# Reading a minibinder interface on exodeoxyribonuclease 10

Our starting design is a helical minibinder of 71 residues, lying against a loop-rich patch of bacterial exodeoxyribonuclease 10.

Here is the target: MKITVIDFETANRSRVSACSVGIAVIEAGEITTRVERLIRPPKGFGWFLDEFIGIHGITHEAVRDAPGFDTVFQELRPHFENALLAAHNAPFDMSVLRALCSHYGIAISGDYICTLALARQRWPQLPSHDLKTVAKHLDVPFSHHKAGDDAFAAAQIIRAVQTSDGASFDEGVRPNVRRMSV

And here is the starting binder: QINLSPEDRRFLDERGLSPEELFNFFRIQLGDDSEEKFVEFVRKLRSMSKEEKKEFFKKKGAMSFWEEYFA

Predicted structure:
Amino acid sequence: MKITVIDFETANRSRVSACSVGIAVIEAGEITTRVERLIRPPKGFGWFLDEFIGIHGITHEAVRDAPGFDTVFQELRPHFENALLAAHNAPFDMSVLRALCSHYGIAISGDYICTLALARQRWPQLPSHDLKTVAKHLDVPFSHHKAGDDAFAAAQIIRAVQTSDGASFDEGVRPNVRRMSV
Amino acid sequence: QINLSPEDRRFLDERGLSPEELFNFFRIQLGDDSEEKFVEFVRKLRSMSKEEKKEFFKKKGAMSFWEEYFA
């Protein structure tokens, strides 16, 4: 089964204000694809909050000439098709994806899981389950707030659970599966 | 349609800032969706000096918006 892990960075509090996306694709227990793309937020939603720039380092200047999400998604669509989607704190990233697809008239549906929820279930003893804490526990390098690096770190959570569960992974993860459609 | 005065409309037009974008900022970042209060906000913004506008957006954590439209 193909699993596509997604991370968005946003410019402001609007769900359509994505300014970057990263993905990491897992096939047969291996990360086969890593992509990061800058996104120009839609017209009317392009302001950047200073706090958010401080977190991810992306400025309005950096995305001035970047493609819009409709163009970026056209490139990335094959990775979303016939895939289980995933994100760390997936309700957030799925809300961004849904809002962007709705804004641009893009139809999409699929199943998804939350790597935050999965980490809470597998490592309940950790002091927290944010991506940094779990990546440290798994000895995965995590020193950047970049969408591609964050998607890669979240993909390693899935790989760690696949290794631990073995043949039971697909059944073991089923209770965590949610559906999204837009 | 938001009923801005001709002066307020001109103020935004001169900066290439659509009323829609500023209203989205007002609604989402300032937490108020009242069109009446938005009209008052535009009028207040127009009456500010350049330095006062800069301090306003600095205080709201939105300096890139000031740089784009008001610098």
């Amino acid at each position: 089964m193909k699993i596509t892990v997604i991370d968005f960075e946003t410019a402001n509090r609007s769900r359509v204000s994505a300014c970057s996306v990263g993905i990491a694709v897992i096939e047969a227990g291996e990360i086969t694809t890593r992509v990061e793309r800058l996104i120009r937020p839609p017209k009317g939603f392009g302001w950047f909050l200073d706090e958010f720039i401080g977190i991810h380092g992306i400025t309005h200047e950096a995305v001035r000439d970047a493609p819009g999400f409709d163009t970026v998604f056209q490139e990335l669509r094959p990775h979303f098709e016939n895939a289980l989607l995933a994100a760390h704190n997936a309700p957030f990233d799925m809300s961004v994806l849904r809002a962007l697809c709705s804004h641009y008239g893009i139809a999409i549906s699929g199943d998804y899981i939350c790597t935050l929820a999965l980490a809470r279930q597998r490592w309940p003893q950790l002091p927290s389950h944010d991506l940094k804490t779990v990546a440290k526990h798994l000895d995965v390098p995590f020193s950047h707030h970049k969408a591609g690096d964050d998607a890669f770190a979240a993909a390693q959570i899935i790989r760690a659970v696949q290794t631990s569960d073995g043949a039971s992974f697909d059944e073991g993860v089923r209770p965590n599966v949610r559906r999204m459609s837009v | 349609q938001i009923n801005l005065s001709p002066e307020d409309r001109r103020f935004l037009d001169e900066r290439g800032l659509s009323p829609e974008e500023l209203f989205n900022f007002f609604r989402i970042q300032l937490g108020d969706d009242s069109e009446e209060k938005f009209v008052e906000f535009v009028r207040k913004l127009r009456s500010m000096s350049k330095e006062e506008k800069k301090e306003f957006f600095k205080k709201k954590g939105a300096m890139s918006f000031w740089e784009e439209y008001f610098a």

Every structure we discuss, and every effect on binding, is a computer prediction rather than a measurement at the bench.

Look first at the binder's second helix. Its N24, F25, I28 and Q29 gather around the target's W47, joined by F65 from the fifth helix. N24 also hydrogen-bonds to the backbone of target G44, and E21 rests against that same glycine. N24 and I28 both meet target F45, I28 reaches R13, and Q29 reaches L49. Further along the binder, the backbones of G61 and M63 hydrogen-bond to target D50, and S64 bonds to the backbone of target F48.

We compare each new design with the reference, meaning the best design so far. Mutations always belong to the binder.

## 1. I28V

Our first design, I28V, scores level with the reference. Isoleucine on the second helix lies against the target's R13, F45 and W47. Valine, one carbon smaller, keeps R13 and W47 but lets go of F45. That particular contact seems dispensable, though with no gain we keep isoleucine.

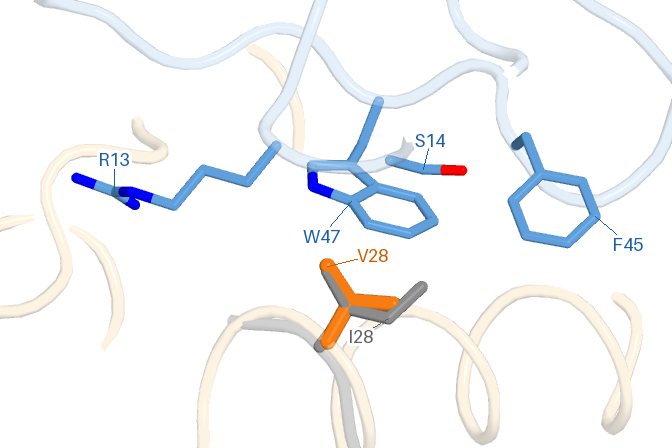
I28V beside target R13, S14, F45 and W47, with the old side chain in gray, the new one in orange and the target's residues in blue. These views use one predicted model apiece and draw its polar contacts as dashes; only those that persist from model to model count as bonds in the text.

## 2. G61W

G61W brings a large predicted loss. Glycine sits in the loop before the binder's fifth helix, where it makes a backbone-to-backbone hydrogen bond with target D50. With tryptophan, the model cannot place the binder reliably, so we have no new contacts to read. Perhaps this loop needs glycine's small size or its unusual backbone freedom.

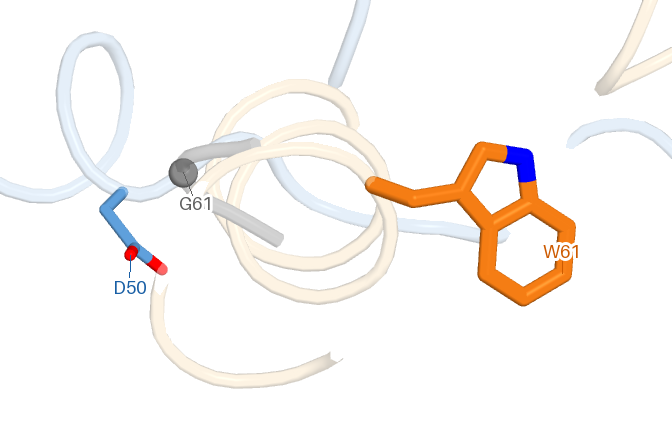
G61W near target D50, with the variant overlaid on the earlier design's pose.

## 3. K60W

Next door, K60W leaves the score essentially unchanged. This lysine on the fourth helix only grazes target L49, and tryptophan does no more. Elsewhere, binder Q29 loses its contact with target W47, at no evident cost. We stay with lysine.

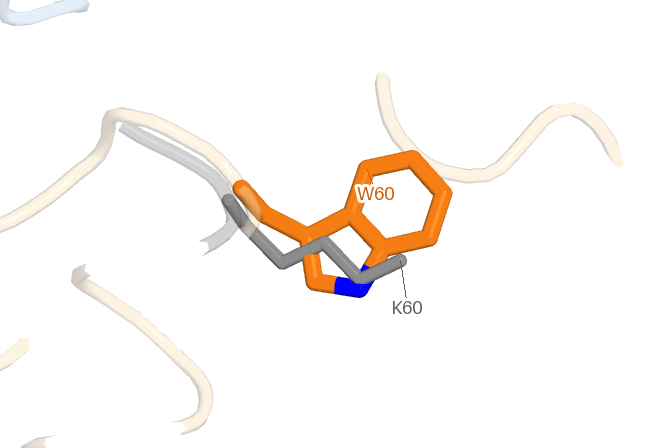
K60W in close-up, with no target residue near enough to be drawn.

## 4. E68F

With E68F, the design scores below the reference. Glutamate on the fifth helix just brushes the target's H60, whereas phenylalanine settles against it. So we have more contact and a poorer prediction. One reading is that this spot beside a polar histidine wants more than a hydrophobic surface.

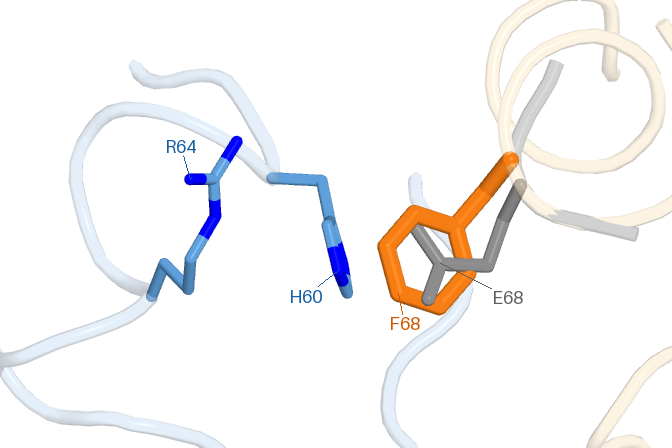
E68F with target H60 and R64.

## 5. G61L

G61L scores far below the reference. Leucine keeps the loop's backbone hydrogen bond to target D50, while binder Q29 slips off target W47. But design 3 loses that same contact harmlessly, so it is a weak explanation. More likely, the loop is strained by having to carry a side chain here.

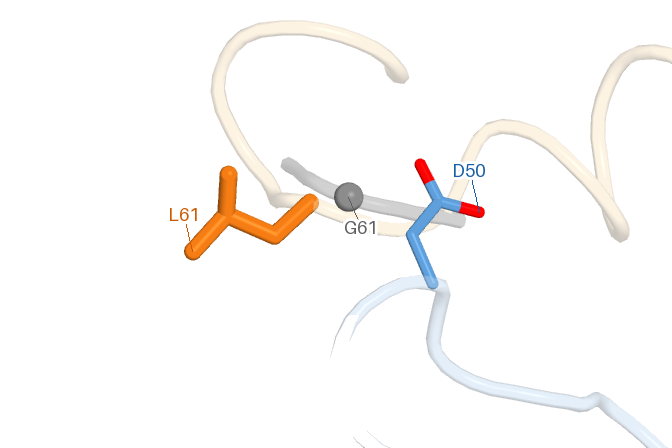
G61L beside target D50.

## 6. N24V

For N24V, the prediction is a steep loss. Asparagine lies against target F45 and W47 while hydrogen-bonding to the backbone of G44. Valine keeps the aromatic contacts, but its side chain cannot make that bond.

The surroundings shift too. Binder I28 leaves target F45, binder E21 meets target K43, and binder E68 now contacts and hydrogen-bonds to target H60. These additions do not compensate, which suggests that asparagine's amide helps hold the helix in register with the target loop.

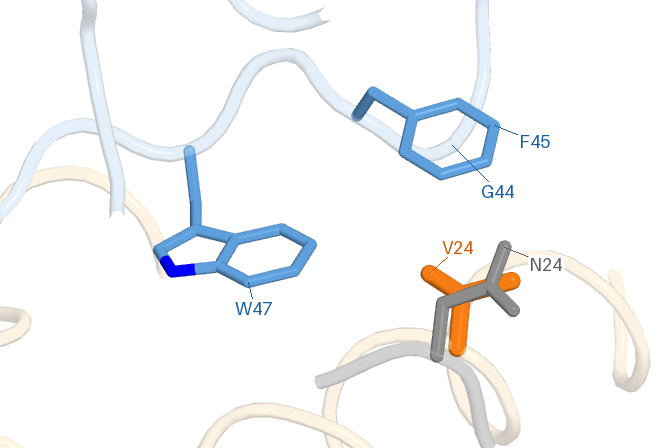
N24V among target G44, F45 and W47.

## 7. K60F

K60F gives neither a predicted gain nor a loss. Like lysine and tryptophan, phenylalanine only skims target L49. Position 60 of the binder appears too peripheral for an aromatic ring to find useful packing, and the reference stands.

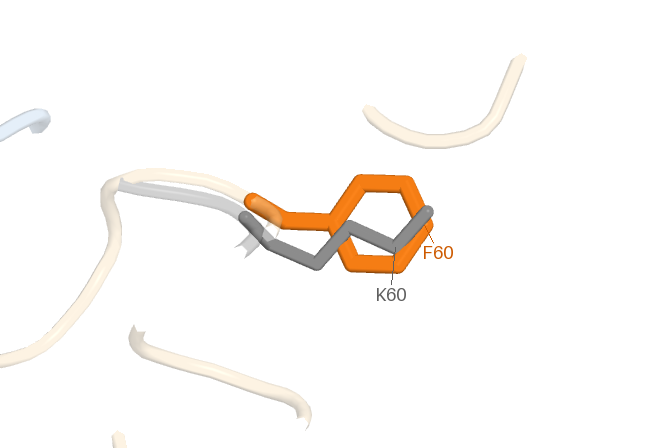
A close view of K60F, where no target residue lies within drawing range.

## 8. E68R

E68R scores above the reference. Where glutamate makes only glancing contact with target H60, arginine lies against it, hydrogen-bonds to it, and also bonds to the backbone of target G46. Binder S64 meanwhile gives up its bond to the backbone of target F48.

Arginine pairs a long chain with a flat guanidinium group that can donate hydrogen bonds in several directions. That plausibly supplies what phenylalanine lacks: packing and polar bonding together. We carry E68R forward in the new reference.

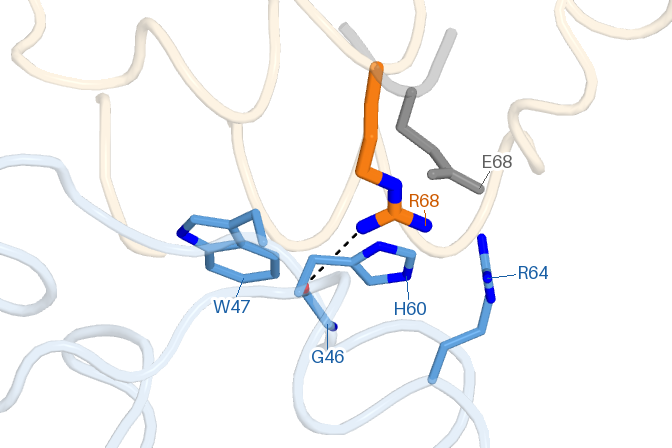
E68R with target G46, W47, H60 and R64.

## 9. E21D

Now E21D, which produces a large predicted loss. Glutamate on the second helix rests against target G44. Aspartate keeps that contact and even adds a hydrogen bond to the G44 backbone, so the contacts do not explain the result. The charge is the same, leaving the shorter reach or aspartate's poorer fit in a helix as possible causes.

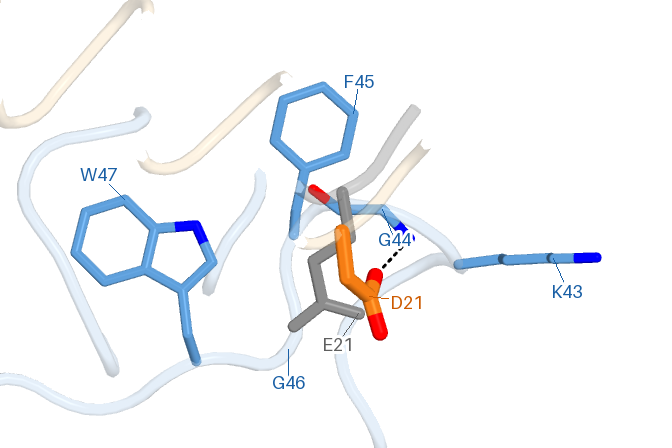
E21D alongside the target stretch from K43 to W47.

## 10. I28V

We meet I28V again, now with R68 present, and it scores about even with the reference. Valine once more gives up target F45 and retains R13 and W47, this time also touching S14. Either branched hydrophobic residue seems adequate here, and isoleucine stays.

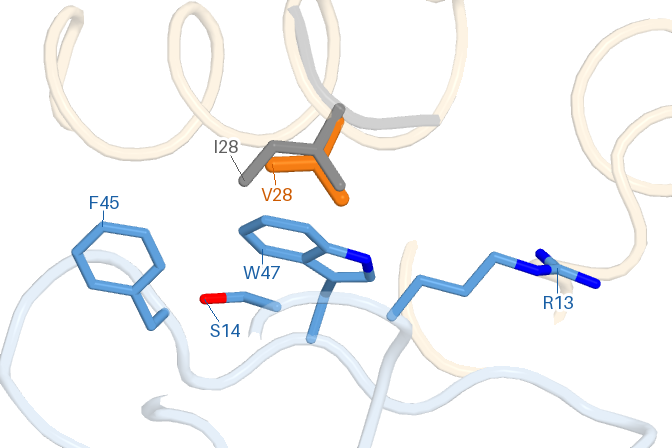
I28V in the R68 background, with target R13, S14, F45 and W47.

## 11. E21S

The E21S design scores well below the reference. Glutamate's contact with target G44 gives way to a complex with no dependable arrangement. Serine removes both length and charge, so this mutation alone cannot tell us which matters.

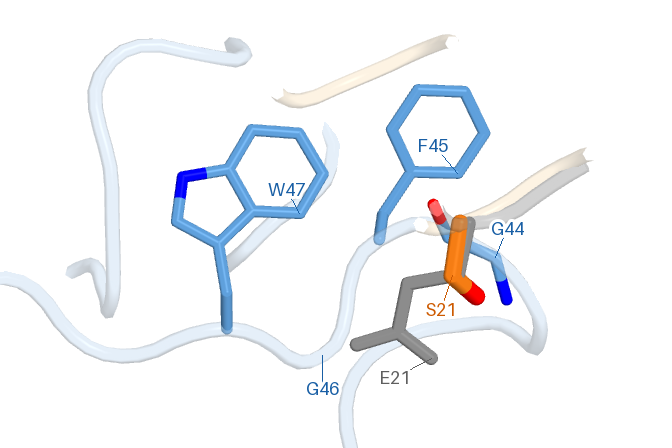
E21S superimposed on the earlier design's pose, near target G44, F45, G46 and W47.

## 12. Q29T

Q29T delivers a predicted gain. Glutamine on the second helix leans against target W47 and L49, and threonine trades those contacts for a hydrogen bond to W47. Remember that tryptophan offers a polar NH as well as a broad hydrophobic face. A short side chain with a hydroxyl may make a better-defined interaction here than flexible glutamine does. Q29T joins E68R in the reference.

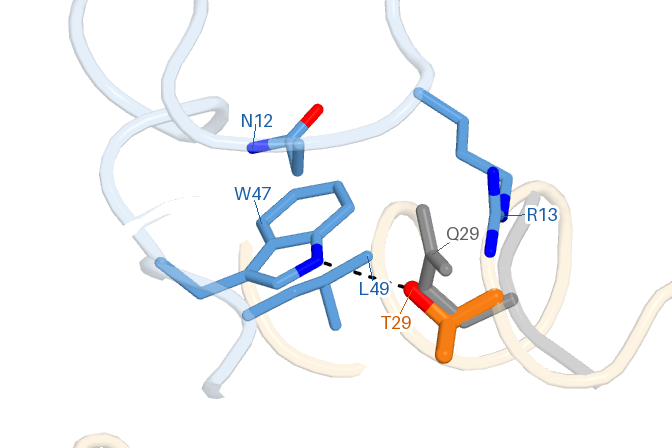
Q29T with target N12, R13, W47 and L49.

## 13. R68L

With R68L we see a severe predicted loss. In the current reference, arginine lies against target H60 and hydrogen-bonds to it, although the earlier bond to target G46 is no longer seen. With leucine, the binder's placement becomes uncertain. As with phenylalanine, a purely hydrophobic side chain seems a poor partner for this histidine.

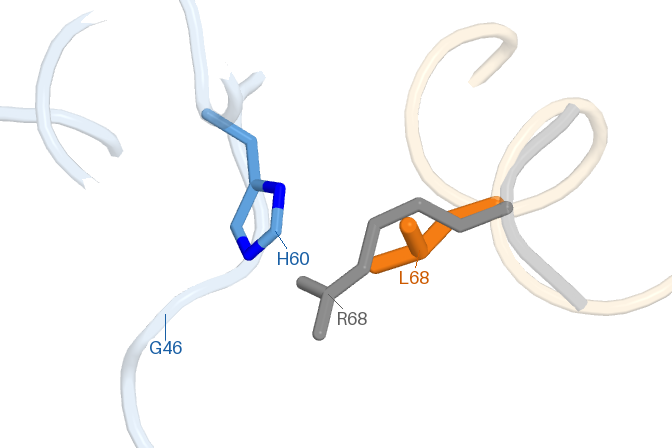
R68L near target G46 and H60, laid over the earlier design's pose.

## 14. A62R

A62R falls far below the reference in score. This alanine follows G61 in the binder loop, and in the reference its backbone hydrogen-bonds to target D50. You might expect arginine to pair well with that aspartate, yet no trustworthy complex emerges. The long side chain may disturb the close approach that the backbone needs.

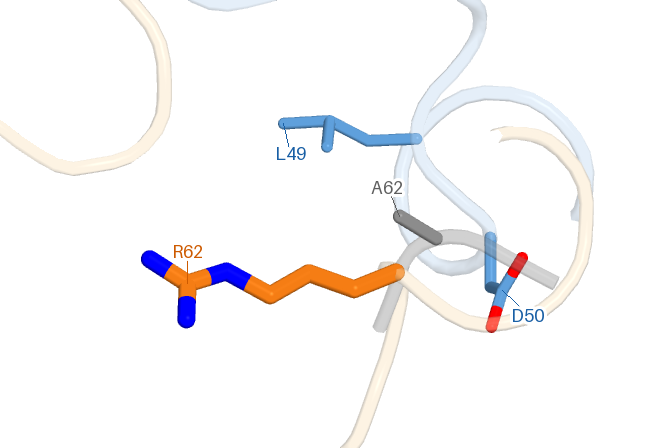
A62R overlaid on the earlier design's pose, beside target L49 and D50.

## 15. E21I

A large predicted loss follows E21I. Glutamate lies against target G44, but with isoleucine the model finds no convincing way to seat the binder. A branched hydrophobic side chain apparently cannot stand in for a long, charged one beside this loop.

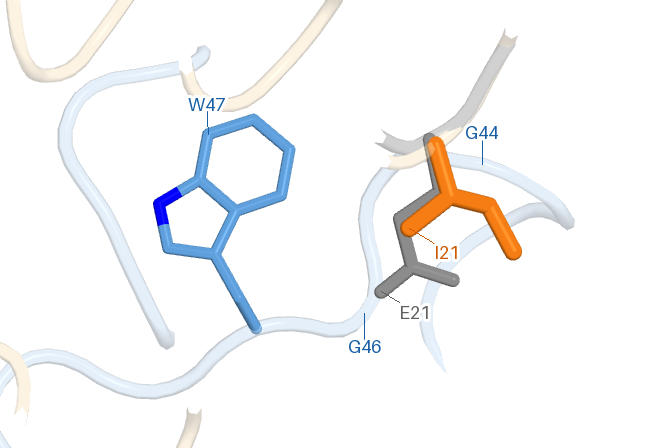
E21I near target G44, G46 and W47, shown on the earlier design's pose.

## 16. R68K

R68K scores lower than the reference. Lysine preserves the positive charge and still lies against target H60, but the hydrogen bond is gone. Charge and contact therefore seem insufficient, and arginine's advantage probably comes from the reach and bonding geometry of its guanidinium group.

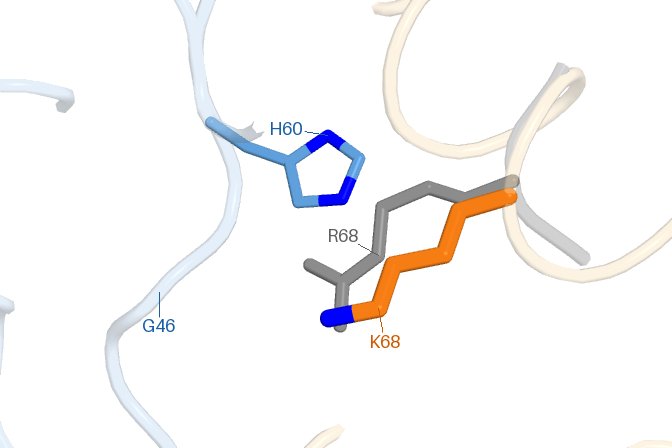
R68K with target G46 and H60.

## 17. E21Y

For E21Y, the score drops far below the reference. Tyrosine has length and a polar tip, but in place of glutamate's contact with target G44 we again get an unreliable complex. Taken with aspartate, serine and isoleucine, this suggests that the position needs glutamate's particular combination of reach, flexibility and charge. Its modest contact does not reveal why.

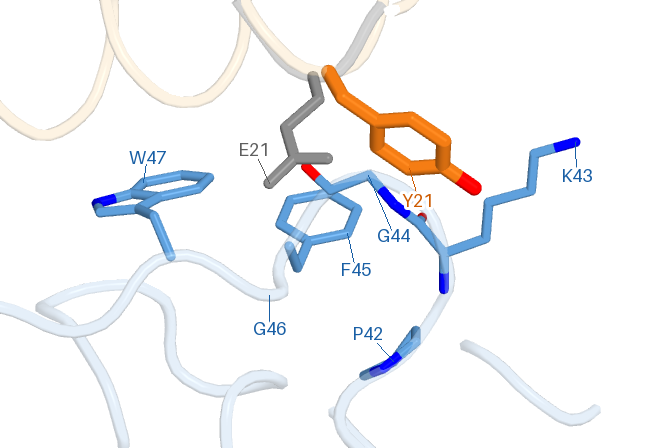
E21Y placed on the earlier design's pose, along the target stretch from P42 to W47.

## 18. G61S

G61S results in a heavy predicted loss. Serine keeps glycine's backbone bond to target D50 and adds a hydrogen bond to the backbone of target E51, but binder T29 loses its bond to target W47. Even a small side chain is costly, then. All the substitutions here fit the idea that the loop needs a backbone shape most accessible to glycine, and that disturbing it can affect the second helix too.

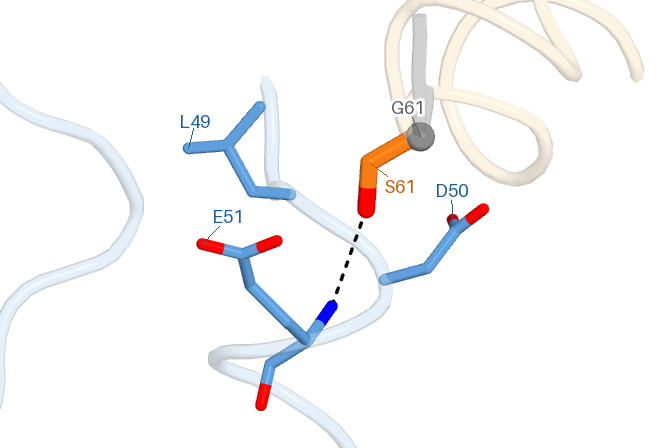
G61S beside target L49, D50 and E51.

## What this target wants

The best design overall is the one from design 12, carrying Q29T and E68R. It scores far above the start, and its interface is predicted with confidence.

Its sequence is: QINLSPEDRRFLDERGLSPEELFNFFRITLGDDSEEKFVEFVRKLRSMSKEEKKEFFKKKGAMSFWERYFA

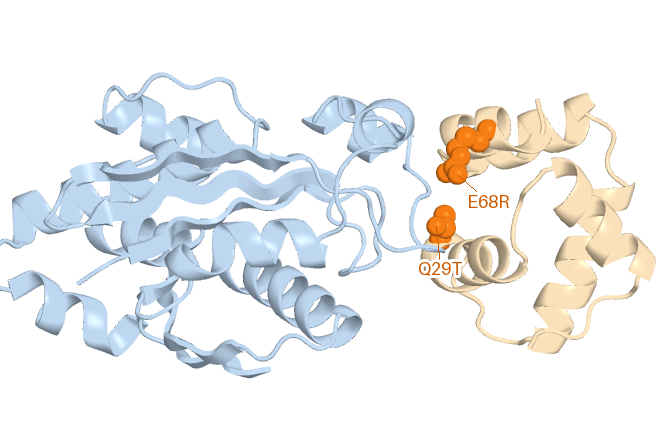
The whole final complex, with the target in pale blue, the binder in pale orange and the side chains that differ from the start as orange spheres.

So what do the predictions favor? At the center, they favor surrounding the target's W47 with hydrophobic side chains and well-placed polar ones. Binder F25 and F65 supply aromatic contact, although neither is varied here. Position 28 accepts isoleucine or valine, and threonine at 29 provides a hydrogen bond. Beside target G44, the predictions favor asparagine at binder position 24, bonded to the target backbone, and glutamate at 21.

At target D50, they favor a close approach by the backbone of binder residues 61 to 63, with glycine at 61 and alanine rather than arginine at 62. At target H60, they favor arginine at binder position 68, which both packs and hydrogen-bonds.

They argue against any of the tested replacements for binder E21 or G61, against valine at 24, and against hydrophobic residues or lysine in place of R68. Aromatic rings at binder position 60 bring no predicted benefit. And be wary of judging a mutation by an added hydrogen bond alone: against this target, keeping the geometry of the existing interface appears to matter more.